Biochemist: The target is a CHCH domain-containing protein from Endopterygota.

Target sequence: MTVSSNTGAEEEIEDPVERMLKKTGCIELHYQIQECIAEHQDWRKCQNEVKKFKECMDKHTKQQEQRH

Starting minibinder sequence: SNNMPILADLPYLILEKAVRIWTKKAKKLGLEKQFIERVKESKEVRELFKKANKFRESGKVDVEEAMKIEGKLEYALVRILKELKQ

Modelled complex:
């Protein structure tokens, strides 16, 4: 549970990392990378998670361009 | 719209967040000052932030490289804290 209950005084101070990733639709895949790194303490063991995240971000970029 | 953070800022912001999180962990162990000093002294940490800043400056992000930078930073921060605990 976050400490702030969104009492209306802190709306503009949301984590820009999460806001940006939420809009892309890829935030869950980024969480999976972070959890994998925390569990294994070795980013080299998390390459599958990284590839899935990259594919999601690439798809989002192509849809924004509307030419692919 | 222009109200949103630029995607190219993301790799740098992720690193800042990671340092803040690990500094809080060091604080719980009574090692905050030592941890901050070791992080500031670390050439590896400085180089990782420099790489993330290049994405911001260029406006182009290599996603796989950005995630590699995040992972390398996490490893370096864990190592610093472990060394301070011995």
């Amino acid at each position: 549970m976050t400490v702030s209950s969104n009492t209306g005084a802190e709306e503009e101070i949301e984590d820009p990392v999460e806001r940006m990733l939420k809009k892309t639709g890829c935030i869950e895949l980024h969480y999976q990378i972070q959890e994998c790194i925390a569990e294994h303490q070795d980013w080299r063991k998390c390459q599958n998670e990284v590839k899935k995240f990259k594919e999601c971000m690439d798809k989002h970029t192509k849809q924004q361009e509307q030419r692919h | 719209s222009n109200n949103m953070p630029i995607l190219a800022d993301l790799p740098y912001l992720i690193l800042e967040k990671a340092v803040r999180i690990w500094t809080k962990k060091a604080k719980k162990l009574g090692l905050e000052k030592q941890f901050i000093e070791r992080v500031k002294e670390s050439k590896e940490v400085r180089e990782l932030f420099k790489k993330a800043n290049k994405f911001r400056e260029s406006g182009k992000v290599d996603v796989e490289e950005a995630m590699k930078i995040e992972g390398k930073l996490e490893y370096a921060l864990v190592r610093i804290l472990k060394e301070l605990k011995q």

Structural biologist: Every structure and outcome here is a computed prediction, not a laboratory measurement.

Biochemist: How does Leu13Arg, in the binder's first helix, fare?

Structural biologist: Leu13 only grazes the target's Val17. The arginine design is predicted to bind more weakly, so leucine stays. The prediction cannot place this binder reliably, leaving no contacts to explain the loss.

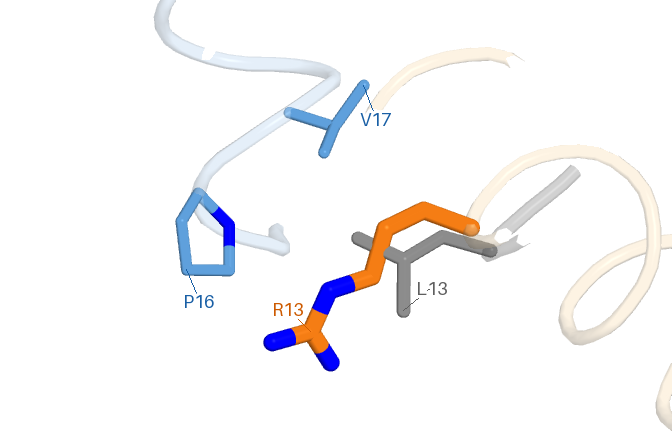
Leu13Arg near target Pro16 and Val17, with the old side chain gray, the new one orange and target residues blue. Only one of the repeated predictions is pictured each time, with dashes for its possible hydrogen bonds; some don't hold up in repeat predictions, and the text doesn't count them.

Biochemist: What about Val78Asn, in the fourth helix?

Structural biologist: Val78 has no consistent contact with the target. With asparagine, predicted binding is much stronger, and this becomes the parent sequence. Asn78 hydrogen-bonds to target Gln41. Elsewhere, binder Glu70 gains a hydrogen bond to target Gln34, while binder Pro5 leaves target Met20. The benefit probably comes from reaching a polar neighbor that the short valine does not engage.

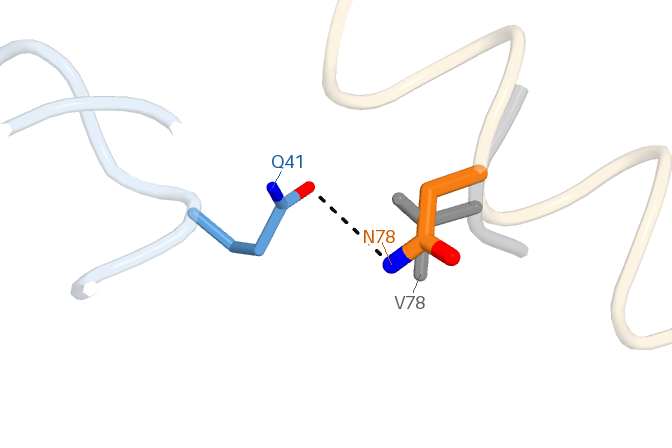
Val78Asn beside target Gln41.

Biochemist: What does Val63Gln do in that same helix?

Structural biologist: Val63 rests against the target's Phe53 and Lys54. The mutation is computed to be unfavorable. Gln63 keeps Lys54 but trades Phe53 for Met57. Binder Met4 picks up target Lys23, and binder Glu70 loses its bond to Gln34. A polar amide is likely a poorer partner for the aromatic ring than valine's hydrocarbon.

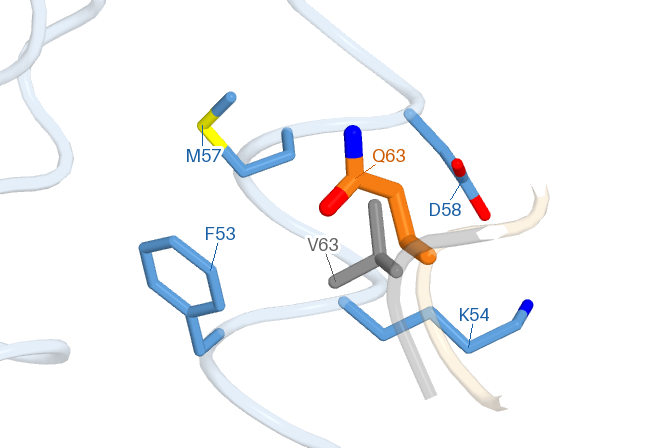
Val63Gln with target Phe53, Lys54, Met57 and Asp58.

Biochemist: And Leu7Trp, back in the first helix?

Structural biologist: Leu7 lies against target Met57. This design comes out behind in the prediction. Trp7 meets target Thr61 instead, which suggests that the large ring cannot settle where leucine fits.

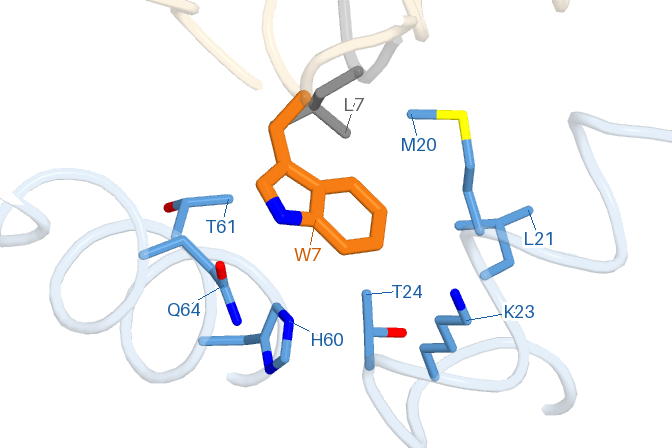
Leu7Trp among target residues including Met20, Thr24, His60 and Thr61.

Biochemist: Farther along that helix, what happens with Arg20Pro?

Structural biologist: Arg20 makes only glancing contact with target Asp15. Predicted binding is far weaker with proline, and no dependable arrangement of the complex emerges. Proline lacks the backbone hydrogen that a helix uses for bonding, so a distorted helix seems a likelier cause than the loss of that marginal contact.

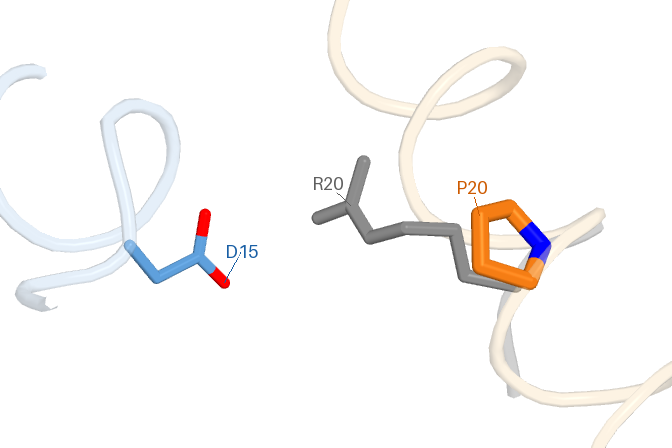
Arg20Pro near target Asp15, with the variant laid onto the parent's pose.

Biochemist: How about Tyr75Glu, in the fourth helix?

Structural biologist: Tyr75 just brushes target Gln41. The glutamate design is predicted to bind much more tightly and becomes the parent sequence, retaining Asn78. Glu75 nestles against the target's Gln41 and Asp42 and hydrogen-bonds to the backbone of Asp42 and Trp43. A carboxylate is a good acceptor for exposed backbone amides, and those bonds apparently outweigh repulsion from the nearby Asp42 side chain.

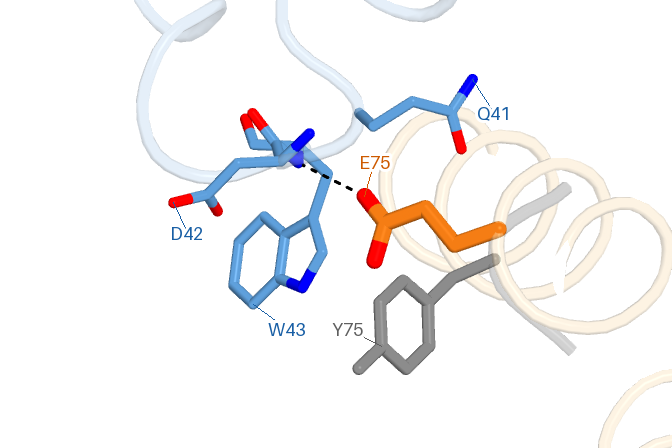
Tyr75Glu alongside target Gln41, Asp42 and Trp43.

Biochemist: And its neighbor, Glu74Asn?

Structural biologist: Glu74 leans on target Ile37. Asparagine gives weaker predicted binding and finds no steady partner. Binder Glu70 also loses target His30, and Glu75 loses its packing with Gln41, although Glu75 engages Trp43 further and binder Val63 reaches Met57. Asparagine may simply be too short to cover Ile37.

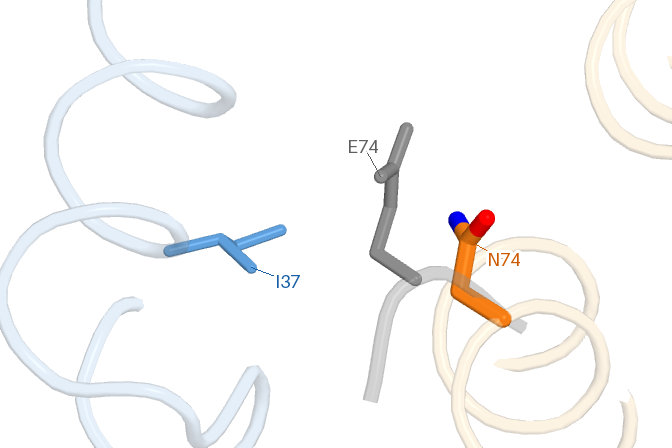
Glu74Asn next to target Ile37.

Biochemist: What comes of Ile6Val, early in the first helix?

Structural biologist: Ile6 sits against target Met20. Trimming it is computed to be unfavorable. Val6 still touches Met20, while binder Ile14 gains target His30 and Glu75 forms a salt bridge with target Arg44. However, Glu70 no longer packs against His30, and Glu75 loses Gln41 and its bond to the Asp42 backbone. The smaller side chain may shift how the binder sits, though the local contact does not explain the result.

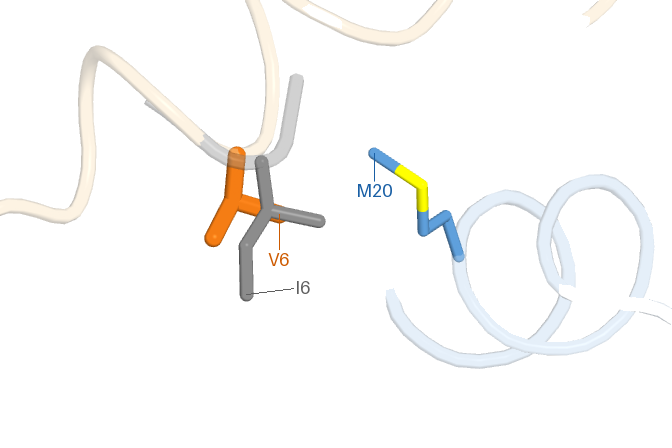
Ile6Val beside target Met20.

Biochemist: What is the prediction for Val63Ala?

Structural biologist: The parent's valine contacts target Phe53 and Lys54, and alanine comes out behind it. Ala63 keeps both partners and adds Met57, so the contacts alone do not account for the drop. A lone methyl group probably fills the space less well.

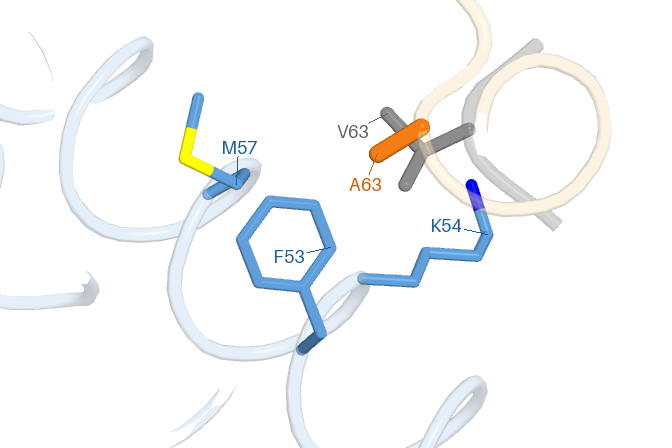
Val63Ala with target Phe53, Lys54 and Met57.

Biochemist: How does Lys72Met, in the fourth helix, compare?

Structural biologist: Lys72 lies along target Trp43. Methionine is computed to be favorable and joins Asn78 and Glu75 in the parent sequence. Met72 touches the same tryptophan. It offers a similarly long, flexible chain without the charge, which plausibly suits the indole surface better.

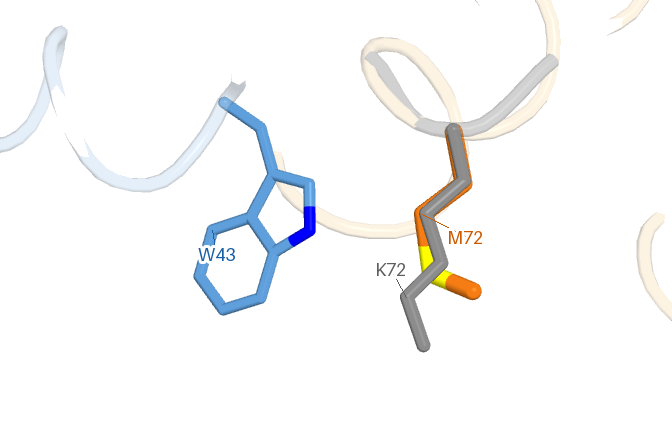
Lys72Met next to target Trp43.

Biochemist: Returning to binder position 13, what about Leu13Tyr?

Structural biologist: In this parent, Leu13 skims the target's Val17 and Met20. The tyrosine design is predicted to bind more weakly, even though Tyr13 makes fuller contact with Met20. That leaves the loss unexplained, but arginine and tyrosine together suggest that larger, more polar groups fit poorly at this edge.

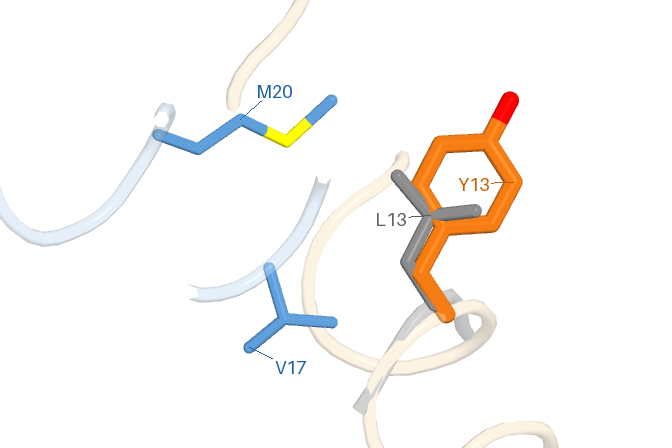
Leu13Tyr near target Val17 and Met20.

Biochemist: And Met4Val, near the binder's amino terminus?

Structural biologist: Met4 scarcely reaches target Thr61. Predicted binding is essentially unchanged, and the parent sequence keeps methionine. Val4 has no lasting target contact, so this position probably contributes little with either residue.

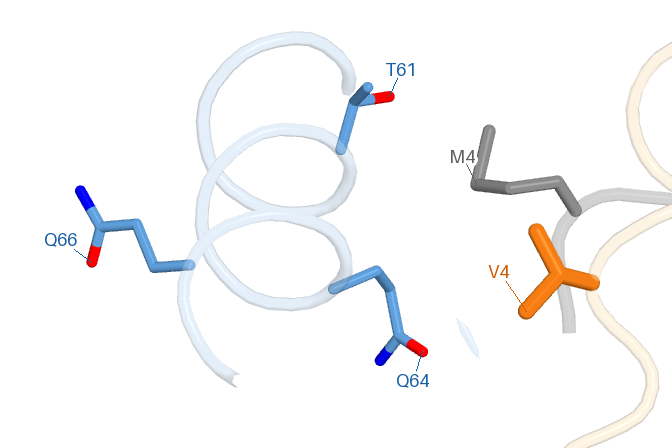
Met4Val with target Thr61, Gln64 and Gln66.

Biochemist: What happens with Met72Glu?

Structural biologist: Met72 rests on target Trp43. Glutamate comes out far behind in the prediction. Glu72 still touches the ring, but binder Glu74 loses target Ile37, and binder Glu75 loses Gln41 and its bond to the Asp42 backbone. A negative charge against an aromatic surface, close to other acidic residues, likely unsettles this whole stretch.

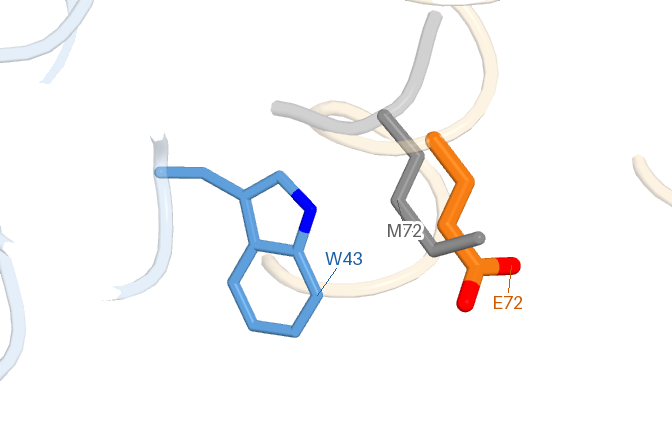
Met72Glu beside target Trp43.

Biochemist: How about Ile14Gln, in the first helix?

Structural biologist: Ile14 presses against target Val17. The mutation is computed to be strongly unfavorable, and the binder's placement becomes uncertain. There are no reliable new contacts to read, but I would infer that a polar amide disrupts an important hydrophobic pairing.

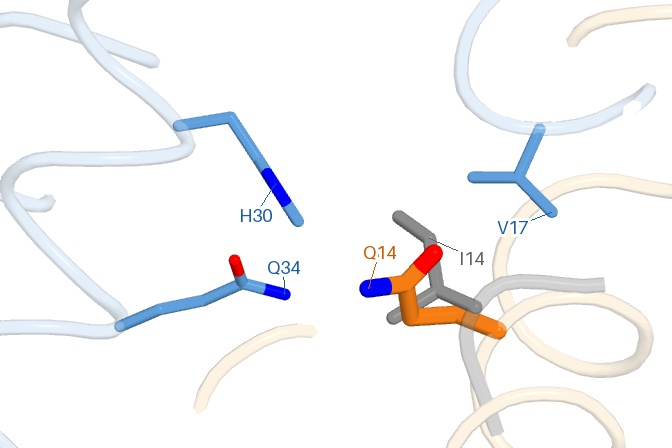
Ile14Gln with target Val17, His30 and Gln34.

Biochemist: What does Asn78Tyr do?

Structural biologist: Asn78 both touches and hydrogen-bonds to target Gln41. Tyrosine comes out about level in the prediction, so asparagine stays. Tyr78 lies against Gln41 without the hydrogen bond. Since both residues reach Gln41 and valine does not, engaging it may matter more than the particular interaction.

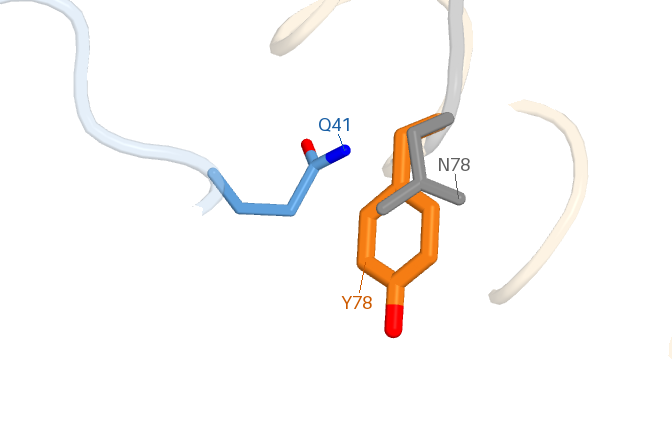
Asn78Tyr next to target Gln41.

Biochemist: And Val63Trp?

Structural biologist: Val63 again starts against target Phe53 and Lys54. Predicted binding is about the same, and valine is retained. Trp63 keeps those partners and extends to Met57. Taken with glutamine and alanine, this suggests that the site needs a hydrophobic group of at least valine's size and tolerates extra bulk without rewarding it.

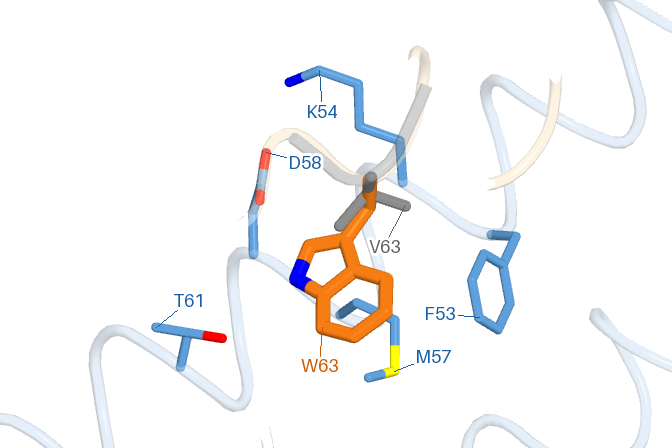
Val63Trp among target Phe53, Lys54, Met57, Asp58 and Thr61.

Biochemist: Which design is best overall?

Structural biologist: Val78Asn + Tyr75Glu + Lys72Met, which is predicted to bind much more tightly than the start and has a confidently modelled interface.

Its sequence: SNNMPILADLPYLILEKAVRIWTKKAKKLGLEKQFIERVKESKEVRELFKKANKFRESGKVDVEEAMKIEGMLEEALNRILKELKQ

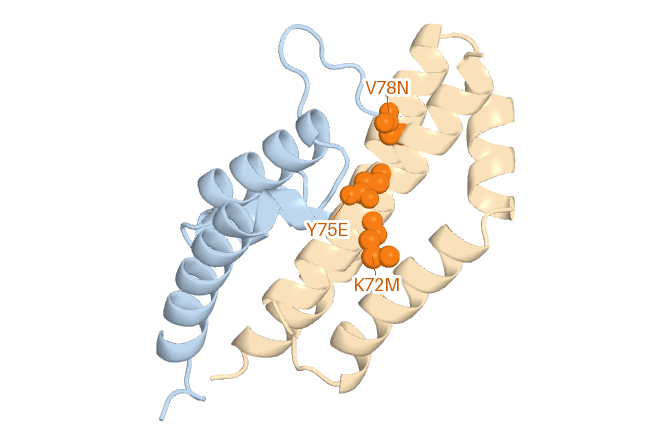
The whole final complex, with the target pale blue, the binder pale orange and the side chains that differ from the start as orange spheres.

Biochemist: So what does this target want from a binder?

Structural biologist: The predictions favor hydrophobic faces on two helices, bordered by polar contacts. On the binder's first helix, Ile6, Leu10 and Ile14 cover the patch formed by target Val17, Met20 and Leu21, while binder Lys17 forms a salt bridge with target Asp15. On the fourth, Val63 and Met67 meet the surface around target Phe53, and Glu70 hydrogen-bonds to target His30 and Gln34. The roles of Leu10, Lys17, Met67 and Glu70 rest on modelled contacts alone, since no design varies them.

Around the target's Gln41, Asp42 and Trp43, the favored binder has an uncharged, hydrophobic chain at 72, a glutamate at 75 to accept backbone hydrogen bonds, and a residue at 78 that reaches Gln41, such as asparagine or tyrosine. Position 74 appears to need enough length to touch target Ile37.

In the binder, the predictions argue against glutamine at 14 or 63, smaller side chains at 6, 63 or 74, bulkier ones at 7 or 13, proline within the first helix, and a charge at 72, especially a negative one.